Biochemist: The target is a PPOX class F420-dependent enzyme from Actinomycetes.

Target sequence: MTTLGEAVALAQADRGLAVVSTLRADNTIQASLINAGILAHPATAETVLGFVTYGRVKLANLRQRPAVTLTFRDGWRWATVEGRAELAGPGDSPDWLGGPDQLRLLLREVFTACGGAHDNWAEYDQTMVDQGRVAVLVTPTRVYSNG

Starting nanobody, numbered sequentially along the chain: QVQLVESGGGSVQAGGSLRLSCAASGNIDSIGIVGWFRQAPGKEREGVAALNLVFGSTYYADSVKGRFTVSLDNAKNTVYLQMNSLKPEDTALYYCAAAESPLRALFTISEKYDYWGQGTQVTVSA

Backbone model:
Amino acid sequence: MTTLGEAVALAQADRGLAVVSTLRADNTIQASLINAGILAHPATAETVLGFVTYGRVKLANLRQRPAVTLTFRDGWRWATVEGRAELAGPGDSPDWLGGPDQLRLLLREVFTACGGAHDNWAEYDQTMVDQGRVAVLVTPTRVYSNG
Amino acid sequence: QVQLVESGGGSVQAGGSLRLSCAASGNIDSIGIVGWFRQAPGKEREGVAALNLVFGSTYYADSVKGRFTVSLDNAKNTVYLQMNSLKPEDTALYYCAAAESPLRALFTISEKYDYWGQGTQVTVSA
């Protein structure tokens, strides 16, 4: 049995680098790279994965079809997390997200959970606004690996 | 940098109530979550309840849901744990703990909490 922590640890040296796969409307798969880290869900405290993106295709897919997978690897070792996505961003306001200040802090938390470091948070926040960055929280449903 | 002082422990008969207090001082603006933990003799420390100061969410262990309530008095920088319908199984040393990260310090993972009080004893007799 592979734990969520074990899956993410495979990519620790690469700040949680993972392939994210989403479903298009025609049931084909769209894949891209993101950095993911472990967080507590803001409303429930359940353990989730978080990543930040402005990738329009993956966000459009997830808004309509929240099924998602993330695959972490280190050489020949790999682990996959299947789950459901929840979006928090300028156009995506879940019930627990009270406003822009909470979104700003959430984006910082996700970045840090991925292993990111920043010495100027005001600059980071402005970049997130300028790029229209969205936090994606993934509630795991299945975790498996080749180990 | 942050100091936590618990109070309000004591002895009570089953079915009774107690309110624990966790008074915080120092650099408290940096705190994102406050958690209550407990440890019975010979047992592992376990998370009881937590208050997320950024998102306002409250979390409870299944064993205490509906009986315990966590709350904040901002003016006094004090977090409370109201414990009702107490059972002998609730007997333990109760700790208040705090962490700066509201989302990376899960209430069930005590190793993620940076600041700890000394604990206050709760004893519930049958």

Every structure and binding effect discussed here is predicted by computation, and none is measured in a laboratory.

The first trial is S57G, in the binder's CDR2. Ser57 hydrogen-bonds to the backbone of target Pro42 and rests against Ala43. What happens without its side chain?

Structural biologist: The design ranks higher, so S57G enters the parent sequence, the best design so far and the base for the next mutation. Gly57 only grazes Pro42 and Ala43, and binder Leu103 loses contact with target Leu39. The contacts don't explain the gain, though glycine may let the backbone sit more comfortably beside this target loop.

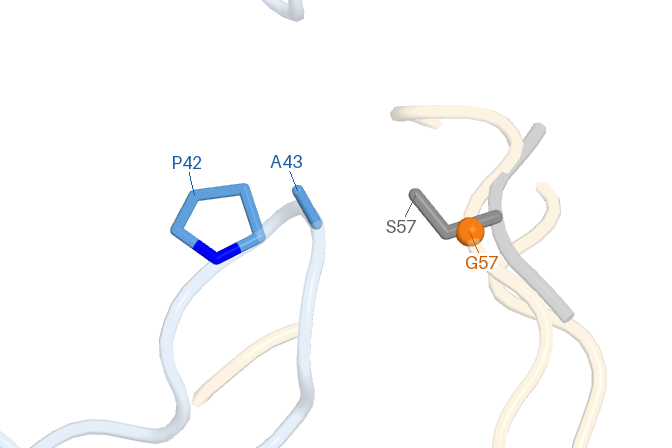
S57G beside target Pro42 and Ala43, with the old side chain gray, the new residue orange and the target's residues blue. Here and below, any dashes link polar atoms that lie close in one sampled model; the text follows the consensus of the predictions, so the two can differ.

Biochemist: In CDR3, binder Arg104 forms a salt bridge with target Glu109 and lies against Thr112 and Ala113 on the same helix. How does R104S fare?

Structural biologist: It ranks lower, and arginine stays. Ser104 makes only faint contact with Glu109, although binder Leu103 regains target Leu39. A short, neutral side chain probably cannot replace either the charge pairing or the reach along the helix.

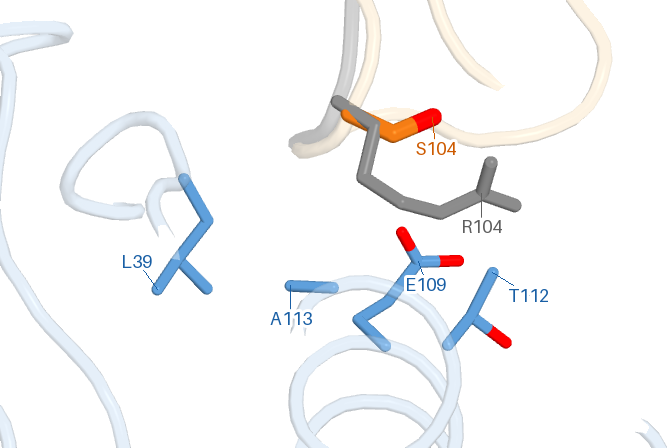
R104S with target Leu39, Glu109, Thr112 and Ala113.

Biochemist: Binder Leu103 sits against target Pro42 and Glu109, while its backbone hydrogen-bonds to Glu109 and to the backbone of Ala40. What about L103D?

Structural biologist: That ranks far lower, and no reliable bound arrangement emerges. Leucine appears to fill a largely nonpolar space between the target's strand and helix. Aspartate would be costly to bury there, especially near the negative charge of Glu109.

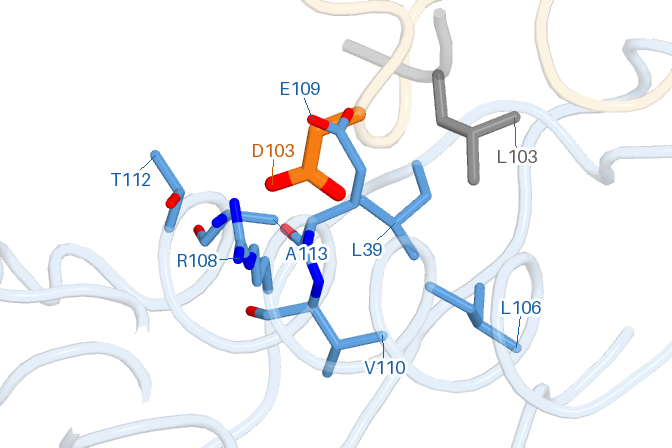
L103D overlaid on the parent's pose, with target residues including Leu39, Leu106 and Glu109.

Biochemist: L103V keeps a hydrocarbon side chain at that binder position, facing target Pro42 and Glu109. Where does it land?

Structural biologist: Far lower than the parent sequence, again without a trustworthy placement on the target. Being hydrophobic is evidently not enough. Valine is shorter and branches closer to the backbone, so it may fail to fill the space that leucine occupies.

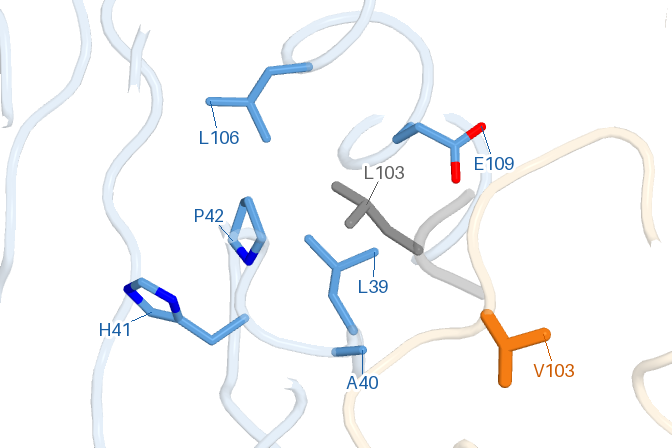
L103V overlaid on the parent's pose, near target Ala40, Pro42, Leu106 and Glu109.

Biochemist: Binder Gly57 lightly brushes target Pro42 and Ala43. What does G57N do?

Structural biologist: The ranking drops, so glycine is kept. Asn57 has the same marginal contact with those two residues. Its amide finds no steady partner, and my inference is that it adds bulk and restricts the backbone for nothing in return.

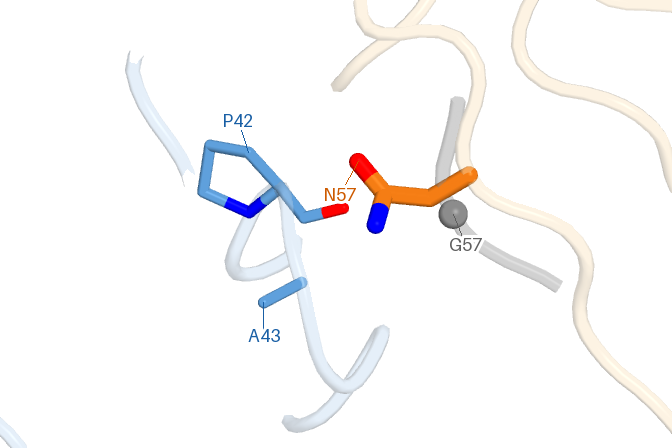
G57N next to target Pro42 and Ala43.

Biochemist: R104K retains the positive charge where the binder's arginine pairs with target Glu109 and meets Thr112 and Ala113. How does lysine compare?

Structural biologist: It ranks far lower. Lys104 only skims Glu109 and Thr112, with no salt bridge. Binder Leu103 picks up target Leu39 but loses its backbone hydrogen bond to Glu109. Arginine's longer reach and flat guanidinium group probably matter beyond charge alone, though it is unclear why lysine costs more than serine.

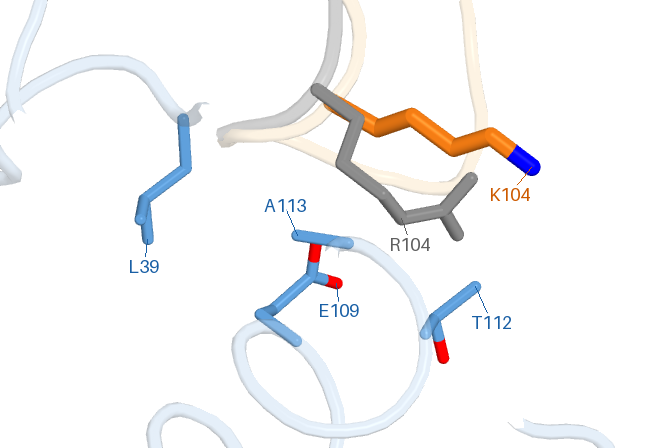
R104K with target Leu39, Glu109, Thr112 and Ala113.

Biochemist: The binder's own Leu106, in CDR3, leans on target Ala40. What comes of L106N?

Structural biologist: This variant ranks lower and is set aside. Asn106 has no lasting contact with the target. Binder Leu103 gains target Leu39 but loses its backbone bond to Glu109, while binder Arg104 loses both its salt bridge and its contact with Thr112. A nonpolar contact on the target's strand may therefore help hold the rest of CDR3 against the helix.

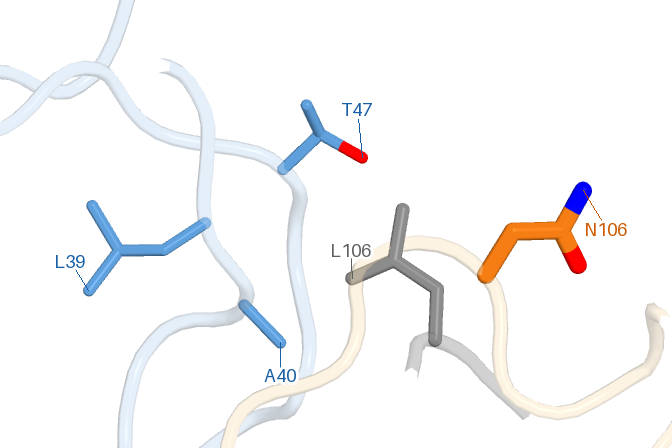
Binder mutation L106N near target Leu39, Ala40 and Thr47.

Biochemist: R104G removes the binder side chain that spans target Glu109, Thr112 and Ala113. What is the result?

Structural biologist: A much lower rank, with no dependable model of the complex. Glycine offers neither the salt bridge nor the packing, and its flexibility may also loosen CDR3, which could be why it does worse than serine.

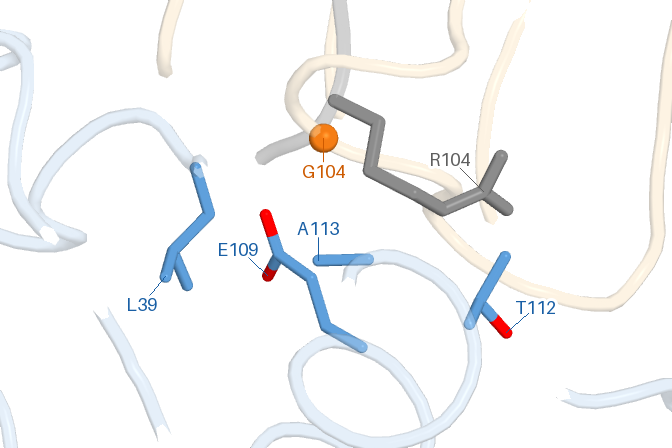
R104G with target Leu39, Glu109, Thr112 and Ala113.

Biochemist: In CDR2, binder Tyr59 hydrogen-bonds to the backbone of target Pro42 and covers Thr44 and Ala45. What does Y59G do?

Structural biologist: It ranks higher, and the parent sequence now carries both S57G and Y59G. Gly59 hardly meets Thr44 and Ala45, but new backbone-to-backbone hydrogen bonds join binder Gly57 to target Pro42 and binder Thr58 to target Ala43. Binder Leu106 also reaches target Ile38. Removing the ring seems to let CDR2 come close enough to pair its main chain with the target loop.

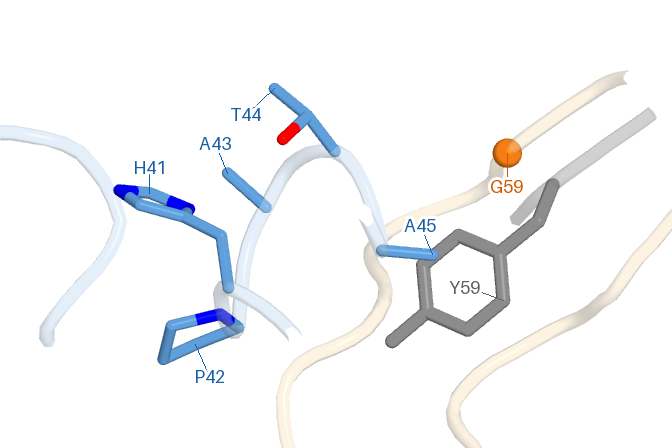
Y59G alongside target His41, Pro42, Ala43, Thr44 and Ala45.

Biochemist: In this new parent, binder Leu103 still nestles against target Pro42 and Glu109, with backbone bonds to Ala40 and Glu109. How does L103R rank?

Structural biologist: Far lower, and the binder cannot be placed with any certainty. Arginine could in principle pair with Glu109, but its long, charged side chain probably fits poorly in a space that suits leucine.

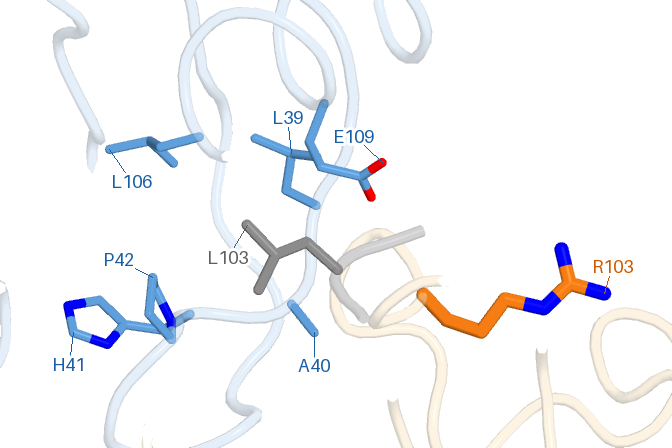
L103R overlaid on the parent's pose, near target Ala40, Pro42, Leu106 and Glu109.

Biochemist: And L103E, which puts the opposite charge in the binder's spot between target Pro42 and Glu109?

Structural biologist: Glutamate also ranks far lower, with no convincing bound structure. Repulsion from Glu109 may contribute, but since both charges and the smaller valine all fare badly, the likelier common requirement is leucine's shape together with its nonpolar character.

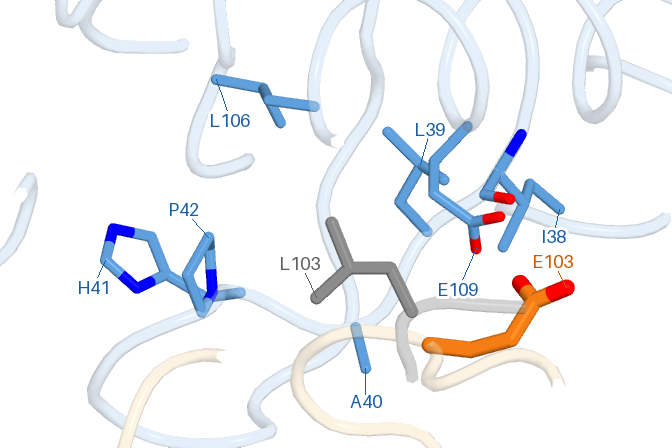
L103E overlaid on the parent's pose, with target residues including Ile38, Ala40, Pro42 and Glu109.

Biochemist: Binder Gly57 now shares a backbone hydrogen bond with target Pro42. What happens when G57S restores the original serine alongside Gly59?

Structural biologist: The reversion ranks lower, so Gly57 remains. Ser57 bonds to the Pro42 backbone and contacts Ala43, and the backbone of binder Arg104 gains a bond to target Glu109. However, binder Thr58 loses its backbone pairing with Ala43, binder Phe55 leaves target Leu106, and binder Phe107 leaves target Ala45. Even a small side chain here seems to disturb the close fit around it.

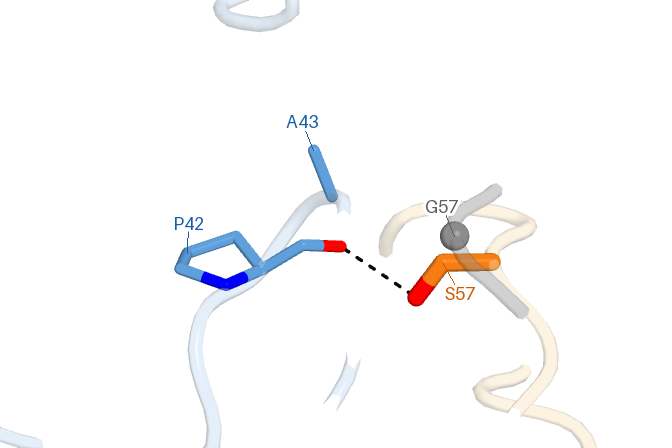
G57S beside target Pro42 and Ala43.

Biochemist: What about R104P, in place of the binder arginine that pairs with target Glu109 and lies along Thr112 and Ala113?

Structural biologist: Proline sends the design far lower, and its position on the target is unresolved. It cannot form the salt bridge, and its ring constrains the backbone, possibly distorting the neighbouring binder Leu103 as well.

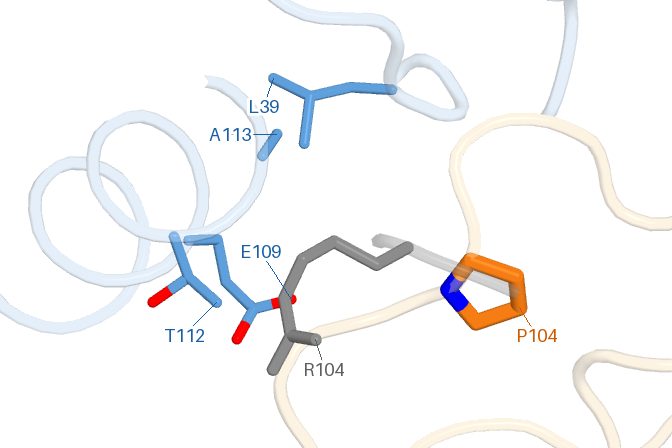
R104P overlaid on the parent's pose, with target Leu39, Glu109, Thr112 and Ala113.

Biochemist: Binder Phe55, in CDR2, is tucked among target Pro42, Trp96, Gln102 and Leu106. How does F55R do?

Structural biologist: It ranks far below the parent sequence and gives no credible docking arrangement. Those target residues form a mostly nonpolar patch that suits an aromatic ring. Arginine can stack on tryptophan, but here the cost of burying its charge probably outweighs that.

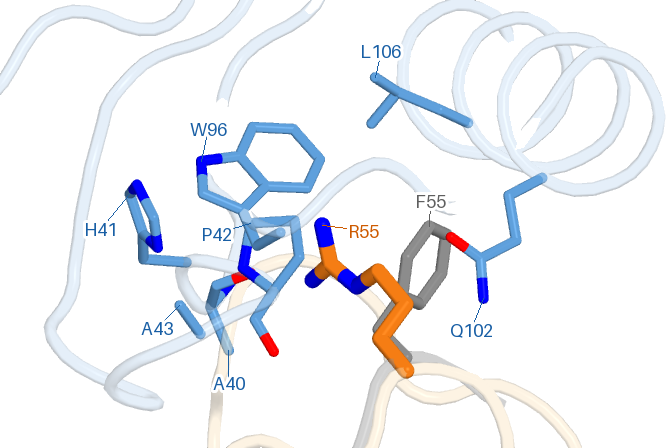
F55R overlaid on the parent's pose, near target Pro42, Trp96, Gln102 and Leu106.

Biochemist: Binder Pro102, in CDR3, rests on target Glu109. What follows from P102G?

Structural biologist: The design ranks much lower. Gly102 keeps only a glancing contact with Glu109, binder Leu103 loses its backbone bond to that residue, and binder Leu106 parts from target Ile38. Proline's rigidity likely holds CDR3 in the shape that its neighbours need for their own contacts.

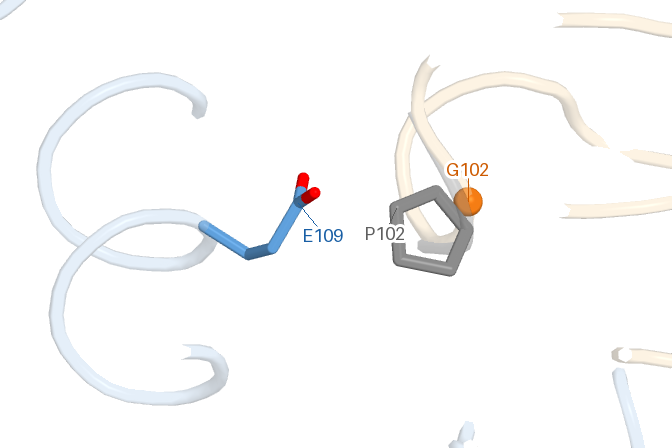
P102G next to target Glu109.

Biochemist: F55Q puts a neutral amide where the binder's ring meets target Pro42, Trp96, Gln102 and Leu106. Where does that rank?

Structural biologist: Far lower, with no well-defined complex. Charge therefore cannot be the whole problem at this position. Glutamine and arginine both lack phenylalanine's broad hydrophobic face, which is probably what this patch favors.

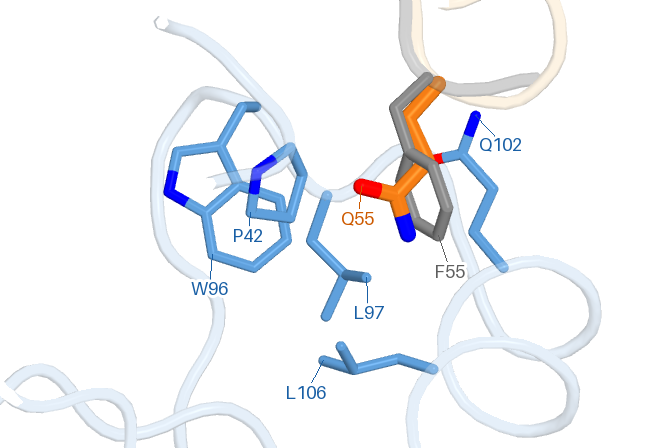
F55Q overlaid on the parent's pose, with target Pro42, Trp96, Leu97, Gln102 and Leu106.

Biochemist: Binder Asp29, in CDR1, has no persistent contact with the target. What does D29S change?

Structural biologist: The two rank about level, and the parent sequence keeps Asp29. Ser29 does not engage the target either, so removing this charge appears to matter little to predicted binding.

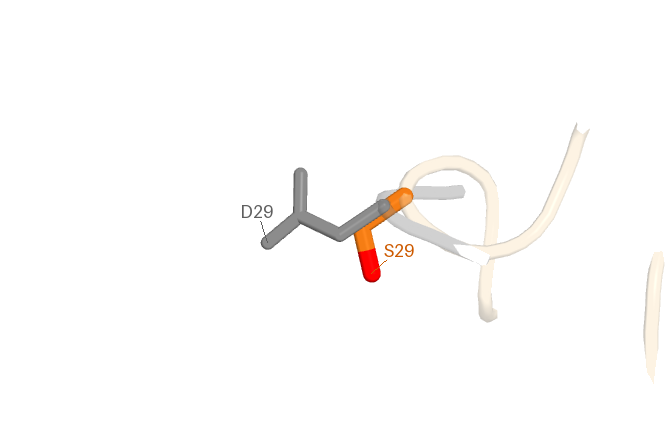
D29S in the binder, with no target residue close enough to be drawn.

Biochemist: R104F offers an aromatic ring where the binder's arginine meets target Glu109, Thr112 and Ala113. How does it fare?

Structural biologist: It ranks far lower, and the bound geometry is too uncertain to read contacts from. Bulk alone apparently cannot stand in for arginine, which combines packing along the helix with a charged tip that reaches Glu109.

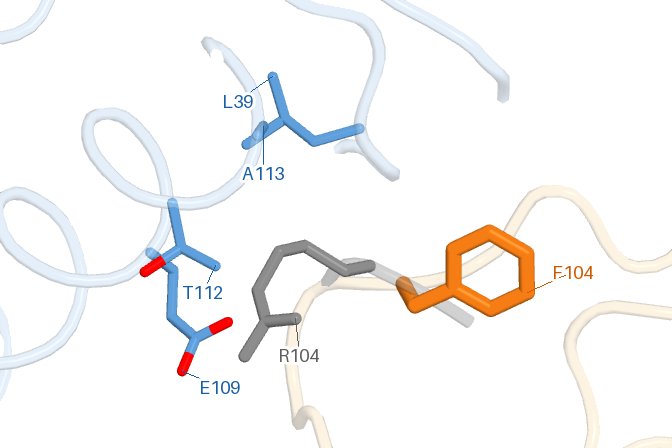
R104F with target Leu39, Glu109, Thr112 and Ala113.

Biochemist: Which design comes out best overall?

Structural biologist: The one carrying S57G and Y59G. It ranks far higher than the starting nanobody, and its interface is predicted with moderate confidence.

Final sequence: QVQLVESGGGSVQAGGSLRLSCAASGNIDSIGIVGWFRQAPGKEREGVAALNLVFGGTGYADSVKGRFTVSLDNAKNTVYLQMNSLKPEDTALYYCAAAESPLRALFTISEKYDYWGQGTQVTVSA

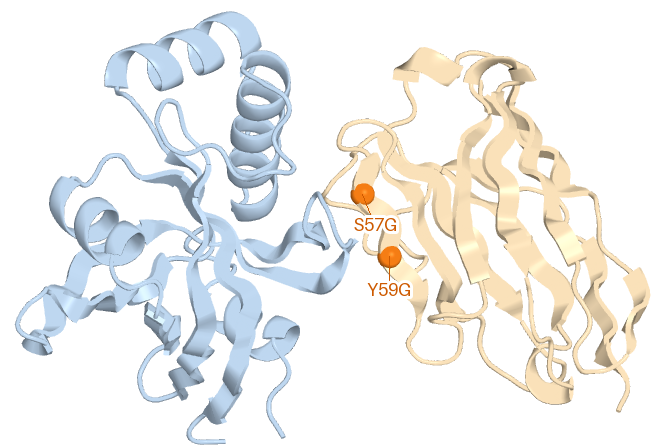
The whole final complex, with the target pale blue, the binder pale orange and the mutated positions 57 and 59 marked by orange spheres.

Biochemist: So what does this target want from a binder?

Structural biologist: In CDR2, the predictions favor an aromatic anchor and a close backbone approach. Binder Phe55 fills the patch formed by target Pro42, Trp96, Gln102 and Leu106. Glycines at binder positions 57 and 59 appear to let the main chain pair with target Pro42 and Ala43, which ranks above keeping the original side chains and their hydrogen bonds.

In CDR3, they favor a rigid Pro102, leucine at 103 between the target's strand and helix, arginine at 104 to pair with target Glu109, and a nonpolar Leu106 against target Ile38, Leu39, Ala40 and Thr47. Binder Val54, Ser101 and Phe107 also contact target Gln102, Glu109 and Ala45 respectively, but no trial tests them.

The predictions argue against polar or charged replacements at binder positions 55, 103 and 106, added bulk at 57, a return to tyrosine at 59, and a flexible glycine at 102. Even conservative swaps deserve caution, since valine at 103 and lysine at 104 both carry a large predicted cost.